Side-chain changes in a minibinder directed at FliW

The target was the flagellar assembly factor FliW from Bacillota, represented by this sequence: MKVKTKFHDEIEVGADEIIYFSHGLPGFETDQEYIYLHSEDSVFGCLQSCQQTETAFIVVSPFVVCPDYDFQLPEAKQEKLGLTKLEEVLVLAIVTIPPGKPEEATVNLQAPIVINTKAKKGAQLILCESGYPLRCKLWAQPTAESVAATK

The starting design was a three-helix minibinder of 64 residues: GINFEDLIEIIFGSKSIKDQIRFLRKMKERLERAKKRGREKFGRQLEEILKAIDKRLEKLLKKQ

Here is the predicted structure of the unmutated complex.
Amino acid sequence: MKVKTKFHDEIEVGADEIIYFSHGLPGFETDQEYIYLHSEDSVFGCLQSCQQTETAFIVVSPFVVCPDYDFQLPEAKQEKLGLTKLEEVLVLAIVTIPPGKPEEATVNLQAPIVINTKAKKGAQLILCESGYPLRCKLWAQPTAESVAATK
Amino acid sequence: GINFEDLIEIIFGSKSIKDQIRFLRKMKERLERAKKRGREKFGRQLEEILKAIDKRLEKLLKKQ
Repeated sequence: MKVKTKFHDEIEVGADEIIYFSHGLPGFETDQEYIYLHSEDSVFGCLQSCQQTETAFIVVSPFVVCPDYDFQLPEAKQEKLGLTKLEEVLVLAIVTIPPGKPEEATVNLQAPIVINTKAKKGAQLILCESGYPLRCKLWAQPTAESVAATK
Repeated sequence: GINFEDLIEIIFGSKSIKDQIRFLRKMKERLERAKKRGREKFGRQLEEILKAIDKRLEKLLKKQ
């Protein structure tokens, strides 16, 4: 089918490329069908709603800003996603770019999106008590973190 | 509208090519250390990220 996208114009999409979000994404709960657009030479991608052209999220692997990023995926959630191994999961974090200020882009590490790329099922988690920030600066320098680690 | 590749260039273009290369090399080093610490959880995704970083670095070095 053809999908009008926010950032990639109109594209042809096979049924096997559609990722199902049974509860949608927060604020977009009625949009349940997404495609994941990415290229092999970029750490960024896009989750595009198949139902609404203007609903699209820029995403990045959270490991780009936090190499030790980790969380527990509850067994009930693993079952709903059809996961048999955690290696099957793709973990993404939403990037927010303030209009006209790309240098101030942030990554939401508190609410990762997890996708079973084999079963084509996804969900967003909320890591409320993890200590991970909602707005981690994409361009933050790890040097300050290295100094802080001496305490 | 803006196509996705142009959006990626806008995100990275907030930094000079030299700063982008420095950022990506530093990121690669941190990810390689995390991988060496025996991180089996998400190991396949870390490998794909490292490959993507290498391809992006190749592109940037050709622009210099």

The site on FliW combined hydrophobic surfaces, around Phe7, Phe44 and Trp139 and around Phe63, Phe71 and Val91, with acidic loops bearing Glu40, Asp41, Asp68 and Asp70. All structures and effects described here were computed from a structural model and remain unverified by experiment. Each step introduced mutations into the best design so far, termed the template, and was judged against it.

The first step combined E5L, R30M, R37H and I49V and was predicted to be severely damaging. In the template, binder Arg30 lay against target Pro67 and Pro142, Arg37 formed a salt bridge with target Asp68, and Ile49 met target Ser61 and Phe63. The variant could not be placed reliably on FliW, and no individual mutation could be blamed.

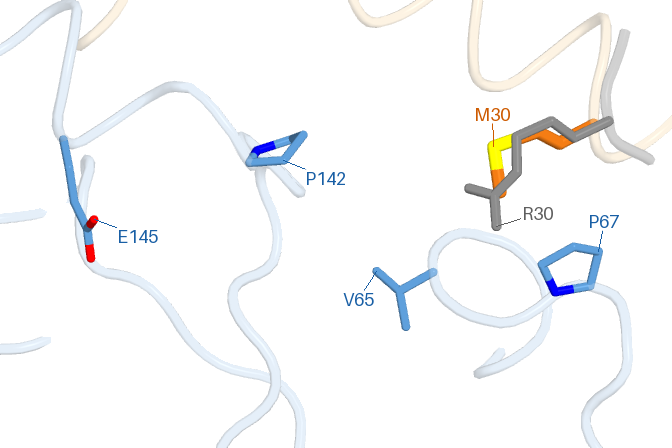
R30M beside target Val65, Pro67 and Pro142, with the old side chain in gray, the new one in orange and target residues in blue. The close-ups each come from a single predicted structure, whose polar contacts are dashed; the text goes by what most predictions agree on, which may be fewer bonds.

F4M was expected to enhance affinity and was carried forward. In the binder's N-terminal loop, Phe4 had made a backbone hydrogen bond with target Phe7 and touched His8, Phe44, Gly45 and Cys46. Methionine kept target His8 and Gly45 but exchanged the others for Leu37, His38 and Ser39, while binder Ile2 settled against target His8 and Leu37. A flexible side chain may have let the terminus fit better, despite some contacts lost further along the chain.

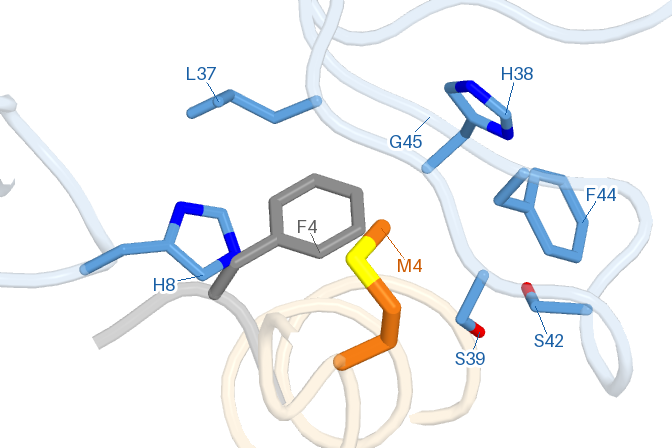
F4M, with the old binder laid onto the new pose, among target His8, Leu37, His38, Ser39 and Gly45.

Together, K26N, M27L, I49Y and K59Y were expected to reduce affinity sharply. They replaced binder Met27, which rested on target Val64, and Lys59, which paired with target Asp41, and put a bulky ring beside target Ser61 and Phe63. Crowding was plausible, but no dependable binding mode emerged to show it.

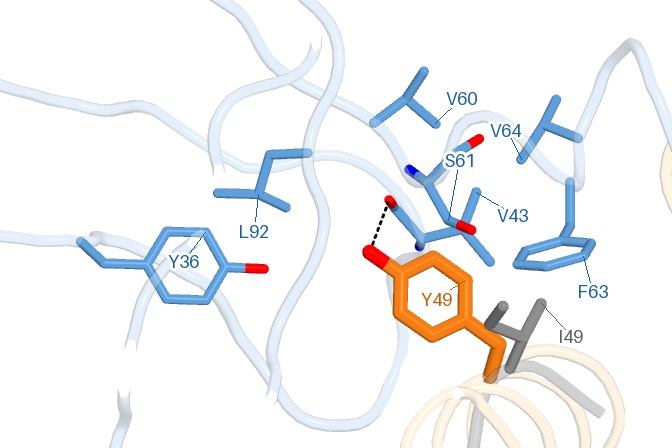
I49Y near target Ser61, Phe63 and Val64.

Q45N, in helix 3, was predicted to be damaging. Glutamine had hydrogen-bonded to target Ser61 and the Val91 backbone while lying against Phe63 and Leu90. Asparagine retained only the Leu90 contact, suggesting that the same amide, on a chain shorter by one carbon, could not reach its partners.

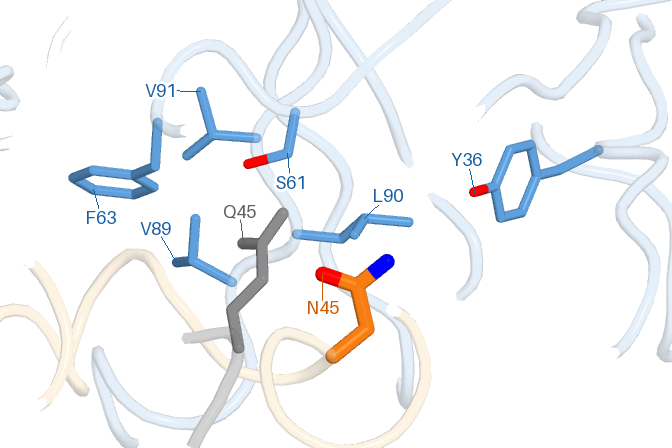
Q45N with target Ser61, Phe63, Leu90 and Val91.

The combination of D6E, R30Y, K41E and K55S was expected to reduce affinity. Binder Tyr30 stayed on target Pro67 but lacked the arginine's hydrogen bonds to Gln141 and the Val65 backbone. The salt bridges from binder Lys41 to target Asp70 and from Lys55 to target Glu40 also disappeared, and the binder shifted. Removing positive charge beside acidic loops probably contributed, although the mutations were not separated.

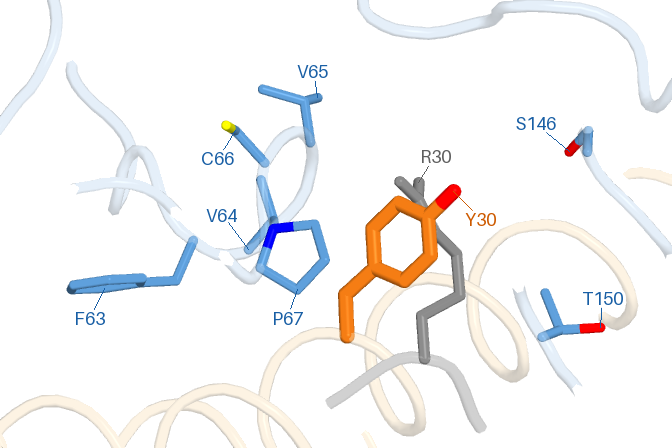
R30Y alongside target Val65 and Pro67.

K41R was predicted to be tolerated without benefit, so the template was kept. Arginine in this binder loop preserved the salt bridge to target Asp70 and the hydrogen bond to the Phe71 backbone, and also touched Leu86. Either long, basic side chain appeared to serve.

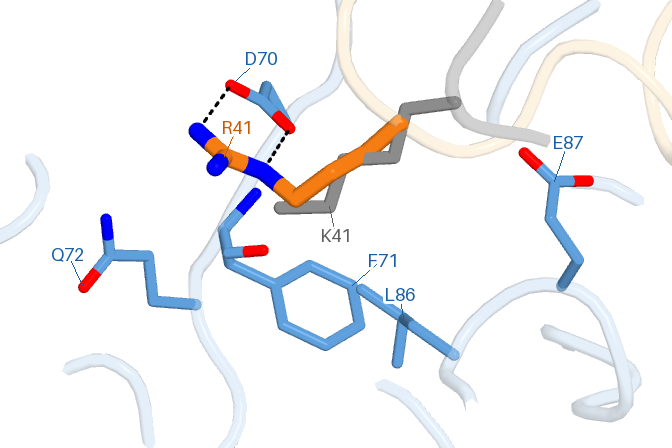
K41R next to target Asp70, Phe71 and Leu86.

The set F42W, K51R, A52H and R56H was predicted to be advantageous and entered the template. Binder Trp42, in the loop before helix 3, kept the phenylalanine's contacts with target Phe63, Phe71 and Val91, reached Leu86 and hydrogen-bonded to Asp70. An indole offers both a wider surface and a donor that phenylalanine lacks. On helix 3, His52 met target Glu40, and His56 met target Asp41 and Ser42 and bonded to the Val43 backbone, where their predecessors had only grazed the loop. Binder Arg51 made no lasting contact. The gain could be assigned only to the group.

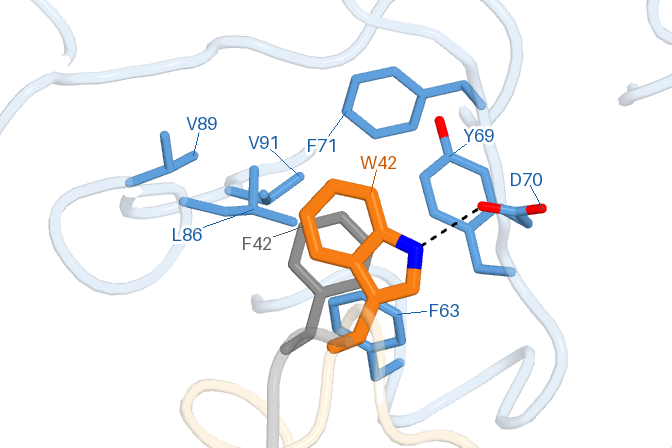
F42W among target Phe63, Asp70, Phe71, Leu86 and Val91.

F23W, in helix 2, was expected to enhance affinity and was also retained. Phenylalanine had touched target Leu138 and Trp139; tryptophan extended to Phe44 and Val64 as well and hydrogen-bonded to the Leu138 backbone. The larger ring seemed to fill this hydrophobic surface more fully, outweighing a lost salt bridge between binder Arg39 and target Asp68.

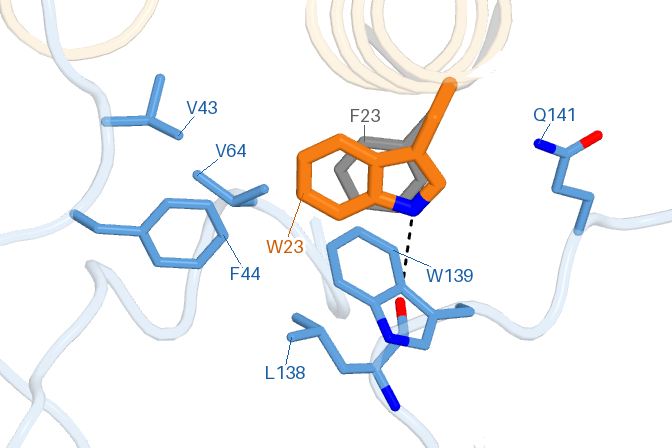
F23W with target Phe44, Val64, Leu138 and Trp139.

L24R, at the adjacent position, was predicted to be severely damaging. Leucine had rested on target Val43, and the variant had no reliable placement on FliW. A likely cause was the cost of putting a charge into a nonpolar contact.

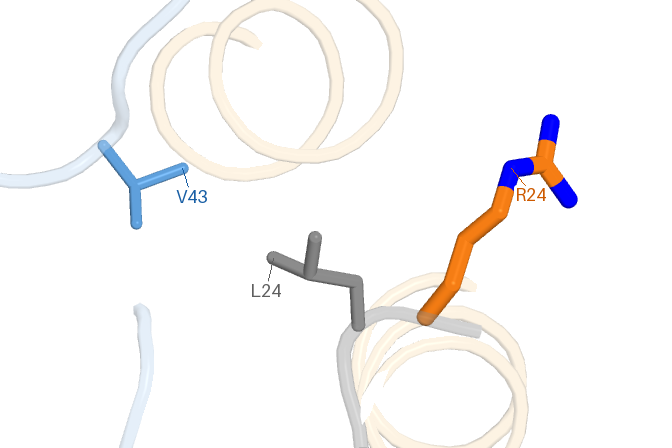
L24R beside target Val43, with the variant laid onto the earlier design's pose.

K26E, G43P, L46A and K55G were jointly expected to reduce affinity. Binder Glu26 lost the lysine's contact with target Pro142, Ala46 no longer reached target Phe63, and Gly55 scarcely met target Glu40 and Asp41. Binder Leu31 also left Phe63. Uncovering that ring may have mattered, as may strain in helix 3 from Pro43, which itself stayed clear of the target.

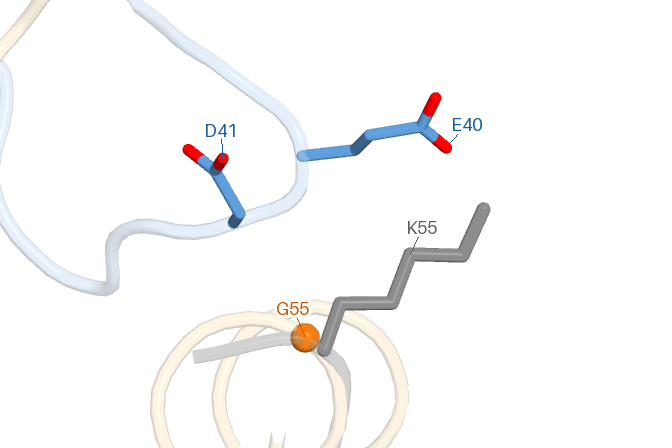
K55G opposite target Glu40 and Asp41.

The step comprising L7I, F12S, A34F and K59W was predicted to be tolerated, leaving the template unchanged. Binder Ser12 lost target Phe44, and Trp59 gave up the salt bridge to target Asp41. However, Ile7 still covered target Phe7 and Ile58, Phe34 added target Asp68, and binder His56 reached Phe44, so gains may have offset losses.

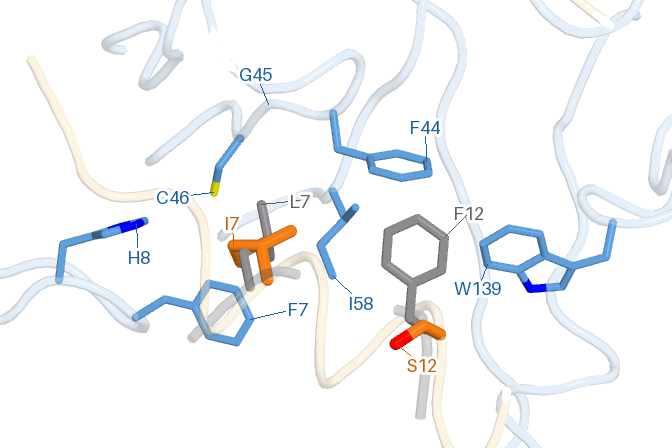
L7I and F12S near target Phe7, Phe44, Ile58 and Trp139.

R44E was expected to leave affinity about the same and was not adopted. Both side chains lay against target Glu87 from helix 3. That reversing the charge mattered so little suggested a contact exposed to solvent.

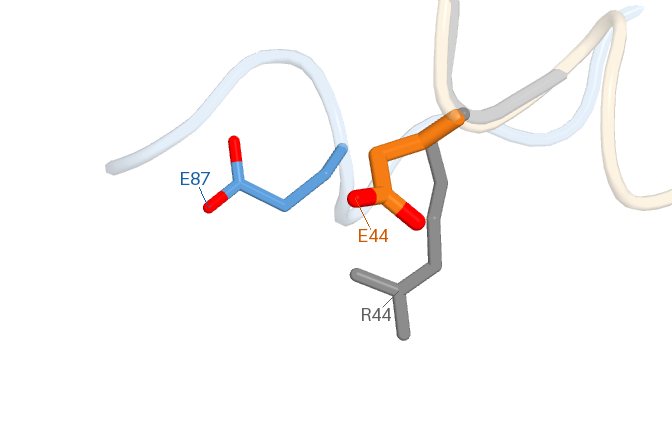
R44E beside target Glu87.

R44N was likewise predicted to be neutral. Asparagine kept the contact with target Glu87 and added a hydrogen bond to its backbone, without evident benefit, so binder Arg44 remained.

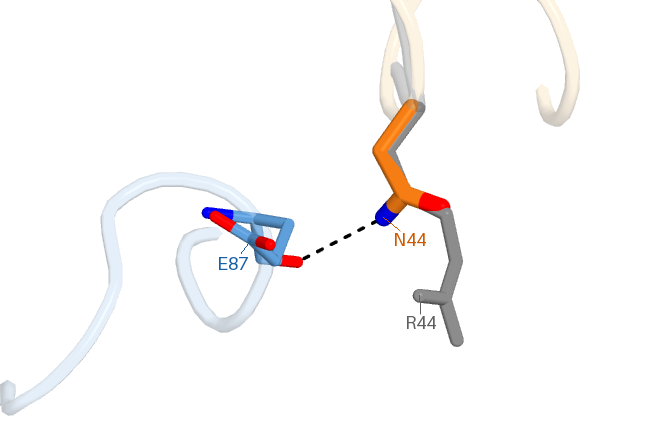
R44N next to target Glu87.

K15M, in the loop after helix 1, was predicted to be tolerated but was not retained. Methionine lay on target Trp139 as lysine had, implying that this contact used the aliphatic chain more than the charge.

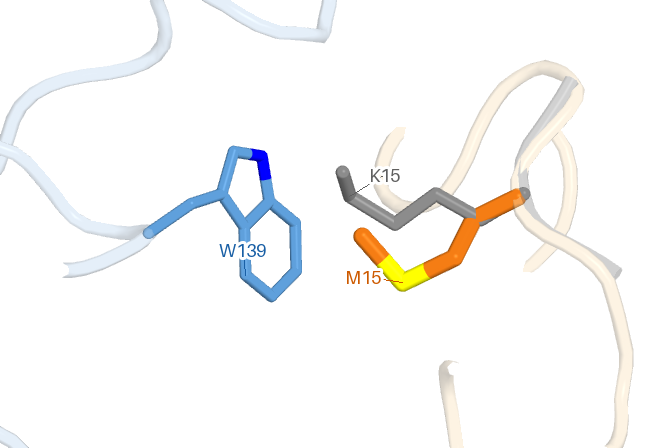
K15M with target Trp139.

Little change in affinity was expected from E40T, K41R, H52M and K55G, and the template stood. Binder position 40 stayed off the target, Arg41 kept the salt bridge to target Asp70, and Met52 exchanged target Glu40 for Val43. Gly55 again largely withdrew from the acidic loop, suggesting that binder Lys55 was dispensable in this setting.

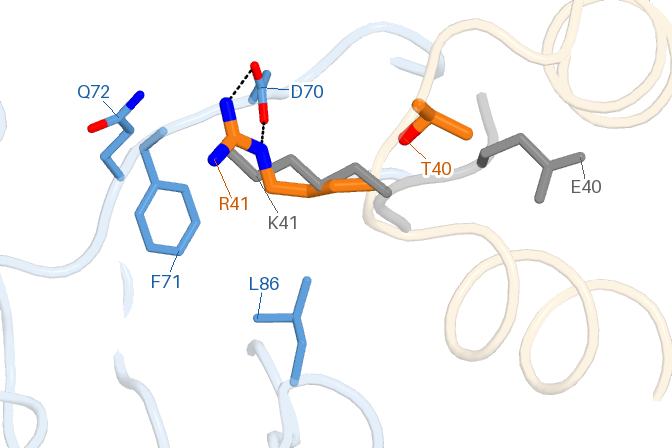
K41R and E40T with target Asp70, Phe71, Gln72 and Leu86.

F12L, in helix 1, was expected to reduce affinity. Leucine still touched target Phe44 and Trp139, although binder Ile11 lost its contact with Trp139. Because serine had been tolerated here alongside other mutations, a strict need for an aromatic ring could not be inferred, and the contacts did not fully explain the result.

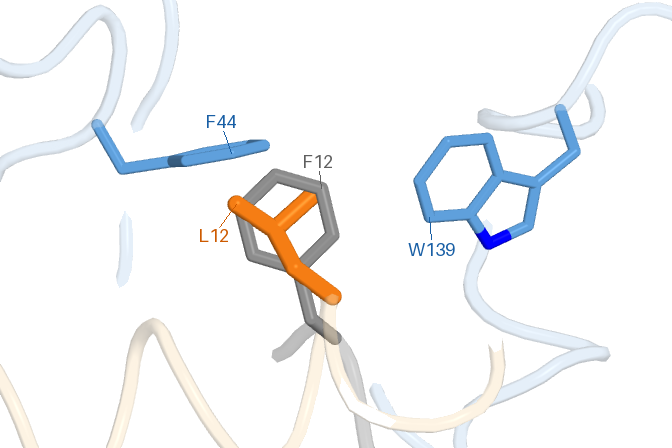
F12L beside target Phe44 and Trp139.

The best design carried F4M, F23W, F42W, K51R, A52H and R56H, and was predicted to bind far better than the starting design, with a confidently modelled interface. Its sequence was: GINMEDLIEIIFGSKSIKDQIRWLRKMKERLERAKKRGREKWGRQLEEILRHIDKHLEKLLKKQ

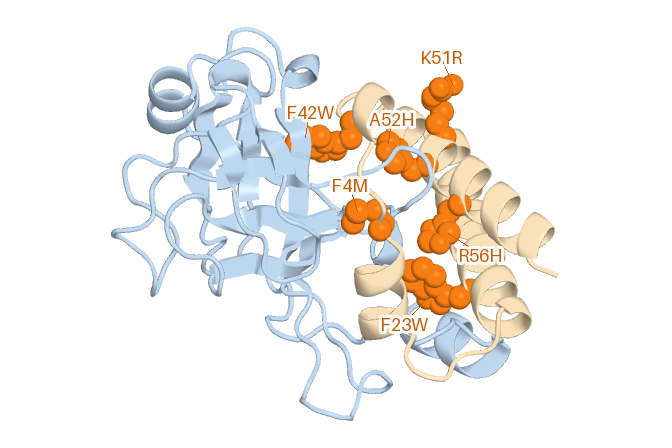
The final complex, with FliW in pale blue, the binder in pale orange and side chains that differ from the start as orange spheres.

Overall, the predictions favored broad hydrophobic coverage of FliW, supported by hydrogen bonds to its backbone. On the binder, the clearest preferences were flexible Met4 near target His38 and Gly45, Trp23 spanning target Phe44, Val64 and Trp139, nonpolar Leu24 on target Val43, phenylalanine over leucine at position 12, and the reach of glutamine at 45. Trp42, His52 and His56 were supported only within a group, as was keeping Leu46 and Ile49 near target Phe63. Binder Arg30, a basic residue at 41 facing target Asp70, and hydrogen-bond donors near target Asp41 appeared to suit the polar margins, whereas positions 15 and 44 accepted the substitutions tried. The predictions disfavored arginine at binder position 24, a shorter amide at 45, and combinations that uncovered target Phe63 or stripped several basic residues from the interface.